The target is an HTH hxlR-type domain-containing protein from Archaea.

Target sequence: MVTFLEPENFFKKTSDFVAKKHNIAIIRILLKSEQGLGFNAIMKQVSPITPRMLSTRLAELEKEQLIQKNLVLGDKPKVEYRTLPKAIGLSKAISELEKWGKKEL

Starting minibinder sequence: SPELRRLYRELATAVERFMAGAPGSEGQLERAIRDAFTFLHRNGKSETLRDLHDALIAHLGDRMLPPVERIYREVLAQ

Modelled complex:
């Protein structure tokens, strides 16, 4: 009798998230913004990205509780996106990736 | 405007209840939307009205697109 024990692959989960197009870029720009960003502002800063792709990515990030969508009511009603506490842990990781990339690439 | 602030508070509450799936929330949301749109239209706040329309569609998603568009058209026709 042979028993296979498959180890938990936390690296694969992390790698898949980081490698998914636009995920890190969107989170990075939202972490830098204190006031949140609207859809069009995100699209311009992450460009090139289609509106359909951005909408899909934002919905997925919201489902993962990395960002939230807020309806802002006032003289200029709008929708803004902000990071949630779960995403704050990525700030240092993104900074280290940028630092490594600047040095080695 | 105190009246717009009140309407916005009612709208915010209705949106929260709708997103939470509360019973009867869609009808309450439609009423709150109509009241806000009507106020903005009557007071010549055309740019704010358009911005609110666009923000609600973006926030509420496809399920509310038909009723938001219907209310918007009806209010503008007044």
């Amino acid at each position: 009798m042979v028993t296979f024990l498959e180890p938990e692959n936390f690296f694969k989960k992390t790698s898949d998230f980081v490698a998914k197009k636009h995920n890190i870029a969107i989170i990075r720009i939202l972490l830098k913004s204190e006031q949140g960003l609207g859809f069009n502002a995100i699209m311009k800063q992450v460009s090139p990205i289609t509106p359909r792709m951005l909408s899909t990515r934002l919905a997925e990030l919201e489902k993962e509780q990395l960002i939230q969508k807020n309806l802002v009511l006032g003289d200029k009603p709008k929708v803004e996106y902000r990071t949630l506490p779960k995403a704050i842990g990525l700030s240092k990781a993104i900074s280290e990736l940028e630092k490594w990339g600047k040095k080695e690439l | 405007s105190p009246e717009l602030r009140r309407l916005y508070r009612e709208l915010a509450t209705a949106v929260e209840r709708f997103m939470a799936g509360a019973p009867g929330s869609e009808g309450q949301l439609e009423r709150a939307i109509r009241d806000a749109f009507t106020f903005l239209h009557r007071n010549g706040k055309s740019e704010t009205l358009r911005d609110l329309h666009d923000a609600l569609i973006a926030h509420l998603g496809d399920r509310m697109l038909p009723p938001v568009e219907r209310i918007y058209r009806e209010v503008l026709a007044q």

All the structures and shifts in binding that follow are computed predictions, not measurements.

How does changing the binder's Ala55 to Met alter its interaction with the target? The predicted interaction is greatly diminished. In the starting design, our first reference, Ala55 sits in the third helix against the target's Pro77 and Lys78. With Met there, no reliable bound arrangement emerges, which suggests that the longer side chain lacks room.

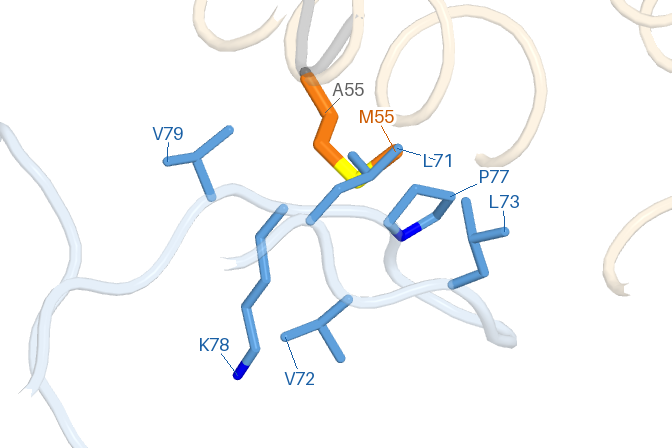
Ala55 to Met laid onto the reference pose, with the old side chain gray, the new one orange, and target residues including Pro77 and Lys78 blue. Each close-up shows one of several predicted models, with close polar atoms joined by dashes; some don't hold up in repeat predictions, and the text doesn't count them.

What does Leu52 to Ala do to the strength of the complex? It weakens it sharply in the prediction. Leu52, a helical turn before Ala55, rests on the target's Pro77, and the mutant finds no convincing placement. A proline ring offers a nonpolar surface, and alanine is probably too short to cover it from here.

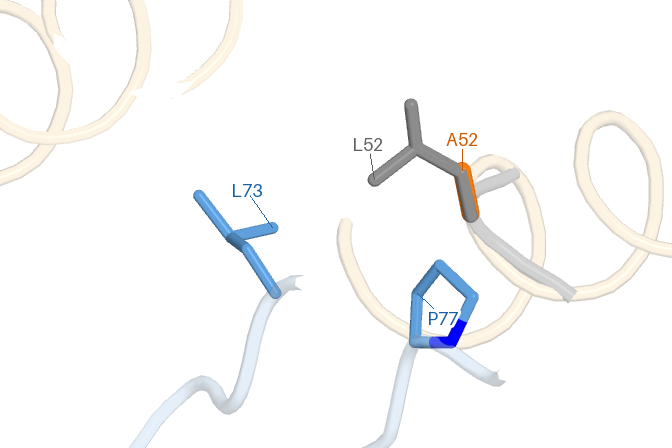
Leu52 to Ala laid onto the reference pose, beside target Leu73 and Pro77.

Would Ala58 to Glu be a step backward for this binder? No, it is a predicted step forward. Ala58, further along the third helix, hydrogen-bonds to the target's Lys69 through its backbone. Glu keeps that bond, leans against the target's Val79 and hydrogen-bonds to its Tyr81. Glutamate plausibly suits this stretch of strand because it has both a carbon stem and a tip that can accept a bond from a tyrosine hydroxyl. This mutant becomes the reference.

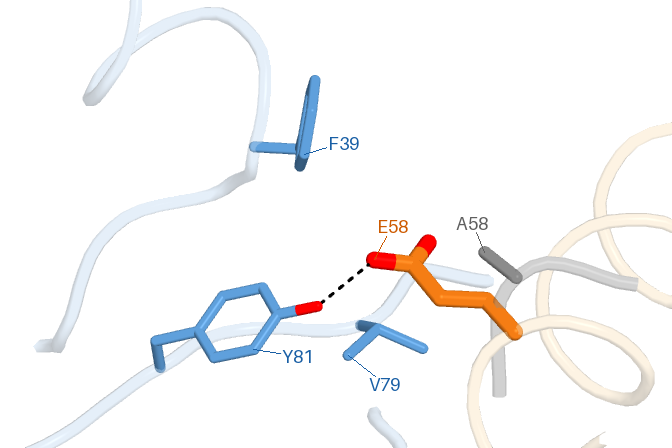
Ala58 to Glu, with target Phe39, Val79 and Tyr81.

How is the interaction affected by Ala55 to Tyr? It is computed to fall off steeply. Alanine's fit against the target's Pro77 and Lys78 gives way to a complex with no dependable geometry. As with Met, crowding is the likely cause, so Ala55 stays.

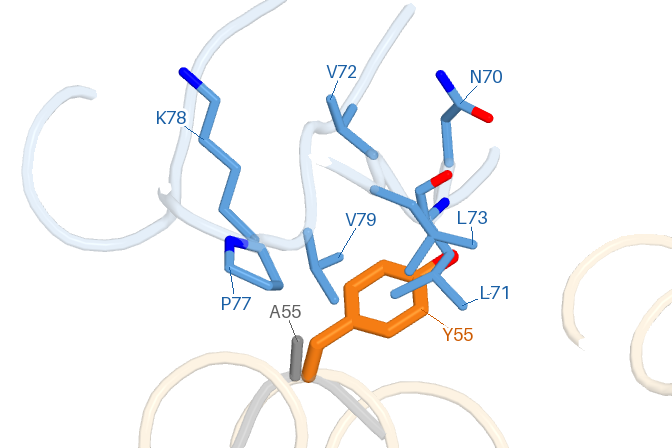
Ala55 to Tyr laid onto the reference pose, among target Leu71, Pro77, Lys78 and Val79.

What does Asp51 to Gln do to binding strength? Nothing notable, according to the prediction. Asp51, in the third helix, lies against the target's Pro77, whereas the longer, neutral Gln meets the neighboring Lys76. One loop contact seems as good as the other, and the negative charge appears dispensable. The reference keeps Asp.

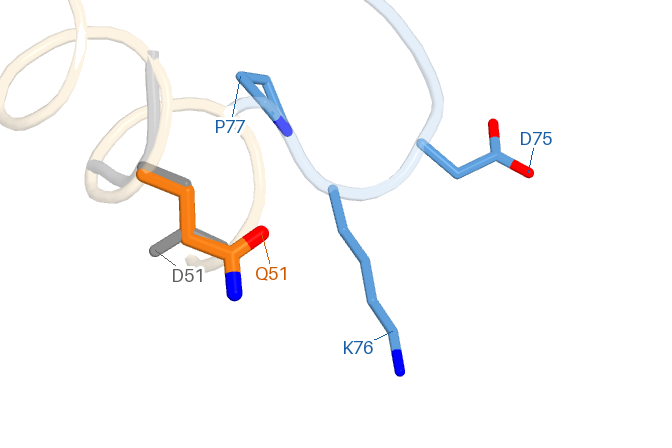
Asp51 to Gln, with target Asp75, Lys76 and Pro77.

Would Glu58 to Gly set the binder back? Yes, predicted binding worsens. Gly retains the backbone bond to the target's Lys69 but gives up the contacts with Val79 and Tyr81, and the binder's His59 loses its own backbone bond to Lys69. This supports the idea that the glutamate side chain is useful, though glycine's flexibility may also loosen the helix. Glu58 is retained.

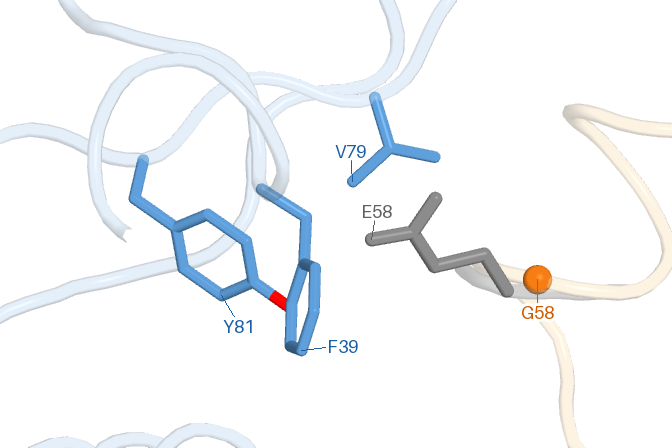
Glu58 to Gly, with target Phe39, Val79 and Tyr81.

How does Tyr8 to Gln alter the interaction? It leaves the modelled interaction essentially unaltered. From the binder's first helix, Tyr8 touches the target's Leu73 and Gly74 and hydrogen-bonds to the Gly74 backbone. Gln does all of this too, so an aromatic ring seems unnecessary. With nothing gained, Tyr8 remains.

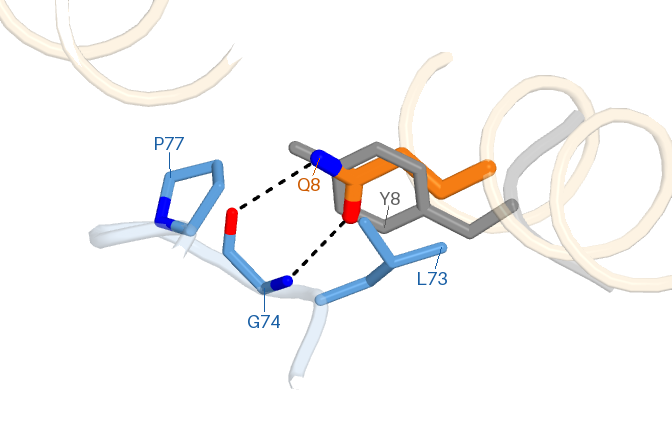
Tyr8 to Gln, with target Leu73, Gly74 and Pro77.

What does Thr48 to Val do to the complex? Its expected strength hardly moves. Thr48, early in the third helix, contacts the target's Pro77 and hydrogen-bonds to the backbone of Asp75. Valine has a similar shape but no hydroxyl, so it keeps only the proline contact. The bond apparently adds little, perhaps because water can satisfy that backbone equally well. The reference is unchanged.

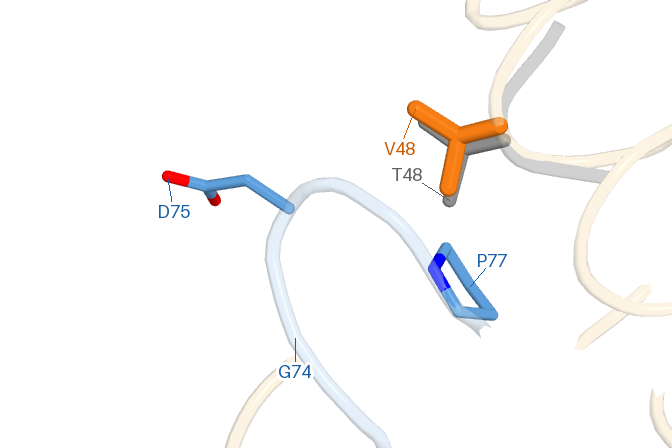
Thr48 to Val, with target Gly74, Asp75 and Pro77.

Would Thr48 to Tyr be a step backward? Yes, binding is predicted to worsen. Tyr lies against the target's Asp75 and Lys76, abandoning threonine's hydrogen bond and its contact with Pro77. The binder's Asp51 slips from Pro77 to Lys76, Ala55 also leaves Pro77, and Tyr8 loses its bond to Gly74. The large ring seems to push the target's loop out of its seat, so Thr48 is kept.

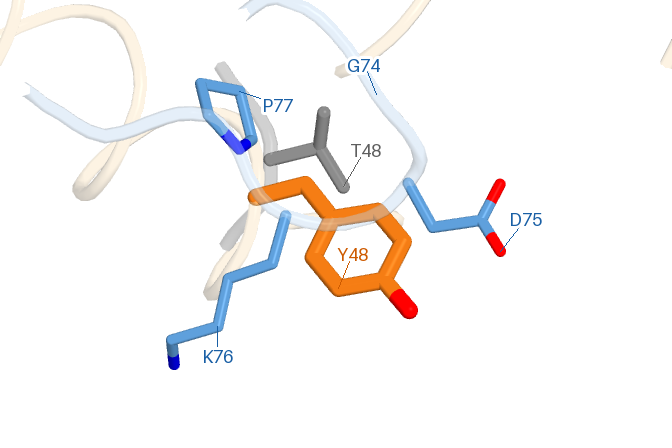
Thr48 to Tyr, with target Gly74, Asp75, Lys76 and Pro77.

How does the interaction respond to Leu11 to His? It is much diminished in the prediction. Leu11, in the first helix, meets the target's Leu73, and so does His, so the contacts alone do not explain the drop. A polar ring may be a poor partner for leucine, or may disturb the binder's own core. Leu11 stays.

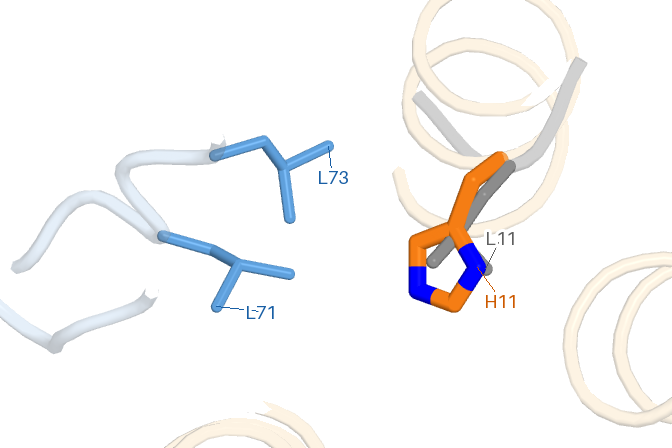
Leu11 to His, with target Leu71 and Leu73.

What does Ala12 to Tyr do to the strength of the complex? Nothing of note is predicted. Ala12, next along the first helix, only grazes the target's Leu73, and Tyr brushes Leu71 and Leu73 just as lightly. The position appears to lie at the rim, where a big ring has room but little to hold. The change is not adopted.

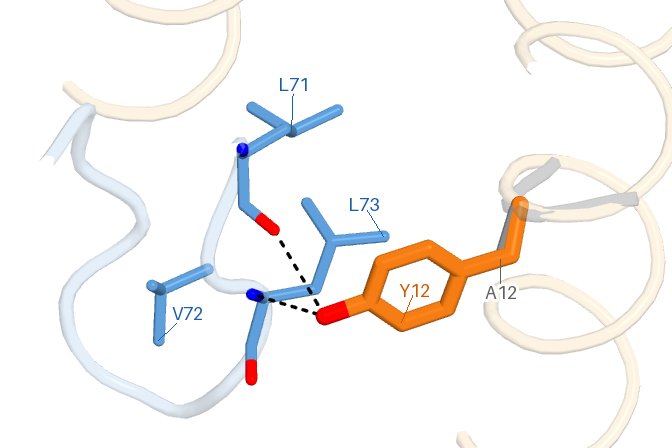
Ala12 to Tyr, with target Leu71, Val72 and Leu73.

Would Leu52 to Trp cost the binder ground? Yes, predicted binding worsens severely. Leucine fits against the target's Pro77, but the Trp mutant yields no trustworthy bound structure. Since both shrinking and enlarging this side chain fare badly, the site probably needs a close match in shape, and Leu52 remains.

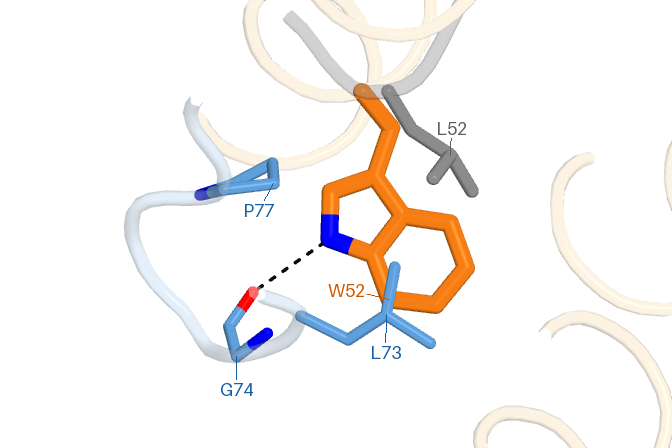
Leu52 to Trp, with target Leu73, Gly74 and Pro77.

How does Ala55 to Ile alter the interaction? The computed interaction is greatly reduced. Ile keeps alanine's contacts with the target's Pro77 and Lys78 and adds Leu71 and Val79, but the binder's Glu58 loses its hold on Lys69, Val79 and Tyr81. The branched side chain may wedge the helix away from the strands, showing how a local gain can be paid for elsewhere. The reference keeps Ala.

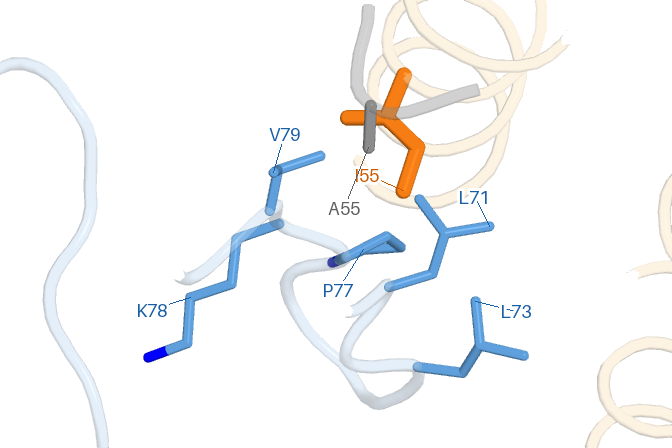
Ala55 to Ile, with target Leu71, Pro77, Lys78 and Val79.

What does Tyr8 to Phe do to binding? It makes no real difference to the predicted strength. Phe still rests against the target's Leu73 and Gly74 but, lacking the hydroxyl, cannot bond to the Gly74 backbone. Taken with the Gln mutant, this suggests that either the ring or the bond can be spared when the loop contact persists. Tyr8 carries on.

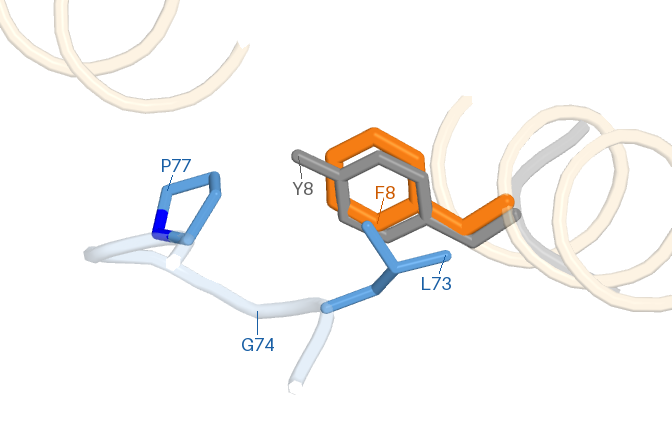
Tyr8 to Phe, with target Leu73, Gly74 and Pro77.

Would Thr48 to His be a step backward? No, the prediction is more like standing still. His touches the target's Asp75 and Pro77 and hydrogen-bonds to the backbone of Gly74 instead of Asp75, while the binder's Tyr8 loses its bond to Gly74. Like Val and unlike Tyr, His keeps the Pro77 contact, which may be what matters here. Thr48 stays in the reference.

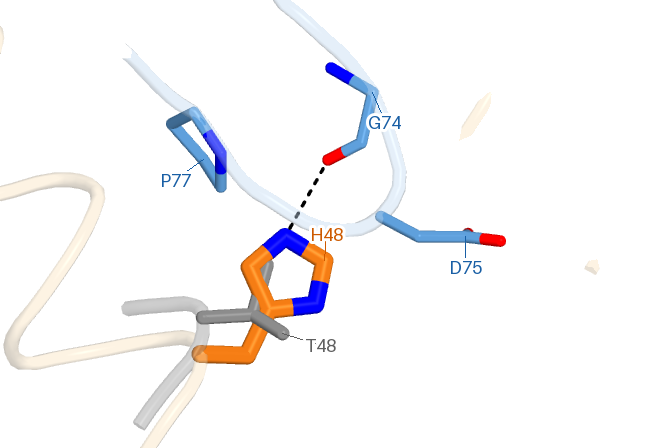
Thr48 to His, with target Gly74, Asp75 and Pro77.

How is the interaction affected by Leu52 to His? It is expected to be far weaker. His still reaches the target's Pro77, and the binder's Val15 picks up a contact with Leu71. However, Thr48 lets go of Asp75 and Pro77, and Glu58 loses its backbone bond to Lys69. A flat, polar ring apparently cannot seat the helix as leucine does, so this change is dropped.

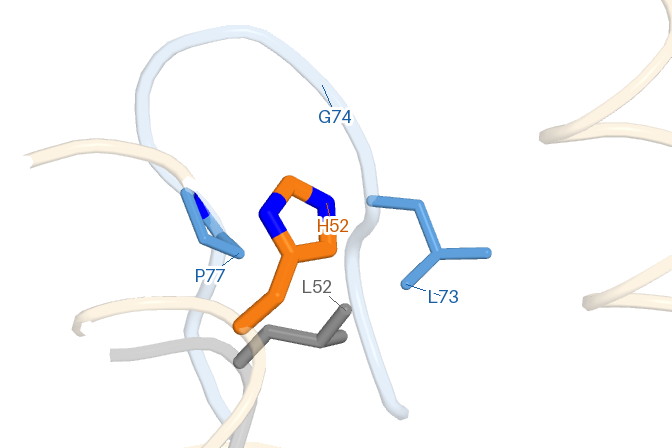
Leu52 to His, with target Leu73, Gly74 and Pro77.

What does Ala55 to Gln do to the strength of the complex? It weakens it greatly in the prediction. Gln retains the contacts with the target's Pro77 and Lys78, touches Val79 and bonds to its backbone, and the binder's His59 also gains contact with Val79. These additions do not account for the loss. Met, Tyr, Ile and Gln differ in chemistry but are all larger than alanine, so size is the likeliest problem, and Ala55 is kept.

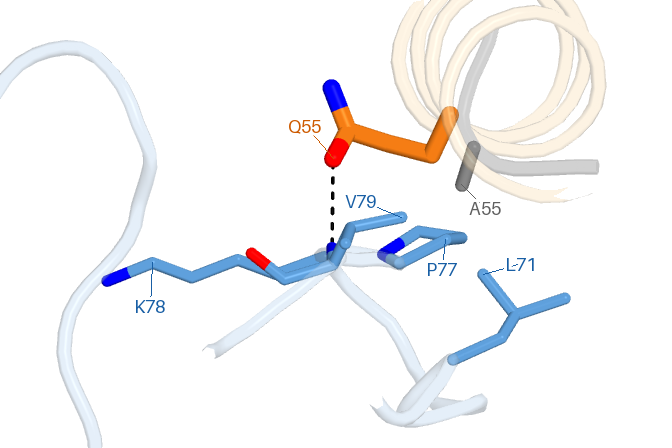
Ala55 to Gln, with target Leu71, Pro77, Lys78 and Val79.

Would His59 to Tyr set the binder back? No, it moves predicted binding forward. In the third helix, both His and Tyr lie along the target's Lys69, Asn70 and Leu71 and make a backbone bond to Lys69. The partners are the same, so the reason is uncertain, but tyrosine's larger ring may better cover the leucine and the lysine's carbon chain. This mutant, which also carries Glu58, becomes the reference.

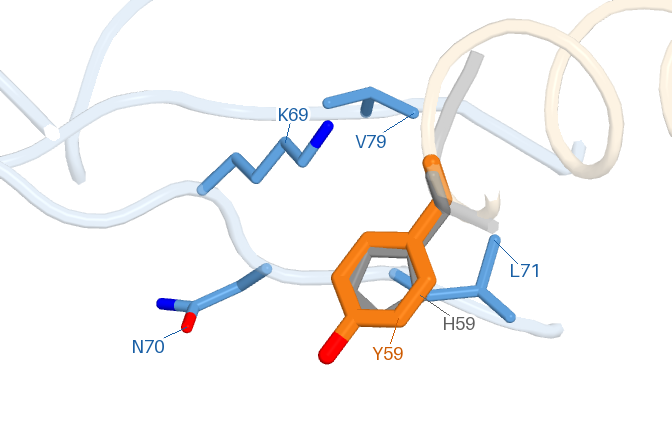
His59 to Tyr, with target Lys69, Asn70, Leu71 and Val79.

How does Leu56 to Arg alter the interaction? The predicted interaction is sharply diminished. Leu56, in the third helix, only skims the target's Leu71, and Arg makes no lasting contact with the target. Losing so light a touch hardly explains the result. Leucine may instead support the binder's fold, or a charge may be unwelcome near this nonpolar patch. The change is not kept.

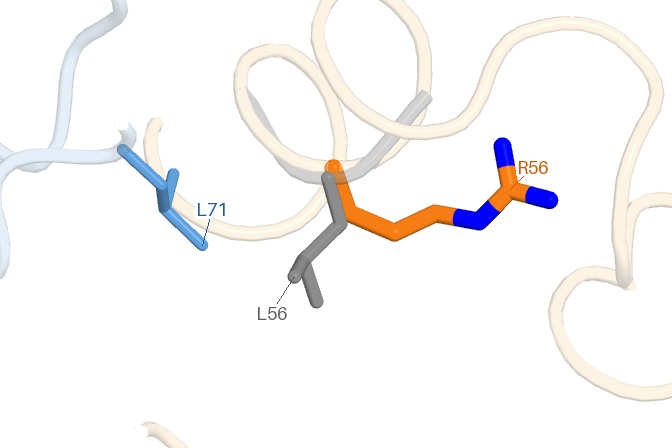
Leu56 to Arg, with target Leu71.

The best design overall combines Ala58 to Glu with His59 to Tyr. It is predicted to bind far better than the starting design, and its interface is modelled with confidence.

Final sequence: SPELRRLYRELATAVERFMAGAPGSEGQLERAIRDAFTFLHRNGKSETLRDLHDALIEYLGDRMLPPVERIYREVLAQ

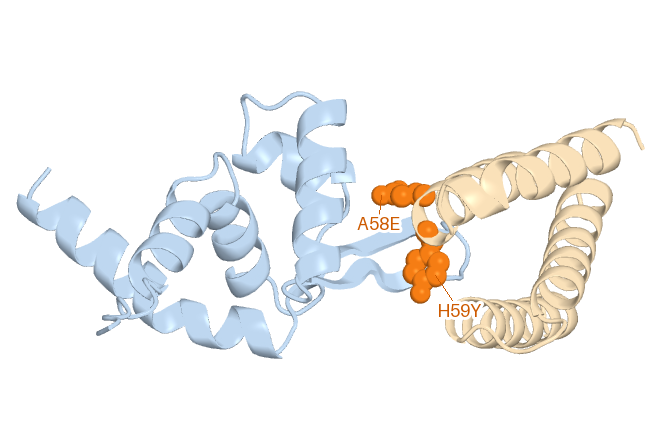
The whole final complex, with the target pale blue, the binder pale orange, and the changed side chains Glu58 and Tyr59 as orange spheres.

What, then, does this target want from a binder? The predictions favor a close fit to its strands and loop from Lys69 to Tyr81, made mostly by the binder's third helix. At the center, they favor leucine at binder position 52 against the target's Pro77, and a small alanine at 55 against Pro77 and Lys78. Leucine is also preferred at 11, facing the target's Leu73, and at 56, near Leu71. Along the strands, they favor glutamate at 58, reaching the target's Val79 and Tyr81, and tyrosine at 59, covering Lys69 through Leu71, with both bonded to Lys69 through their backbones.

Binder positions 8, 12 and 51 tolerate the alternatives tried without predicted gain, and 48 accepts side chains that stay in touch with Pro77. The predictions argue against enlarging Ala55, swapping Leu52 for something smaller, bulkier or more polar, putting His at 11 or Arg at 56, placing Tyr at 48, and stripping the side chain from 58. They favor added contacts only where the snug fit around the target's Pro77 is preserved.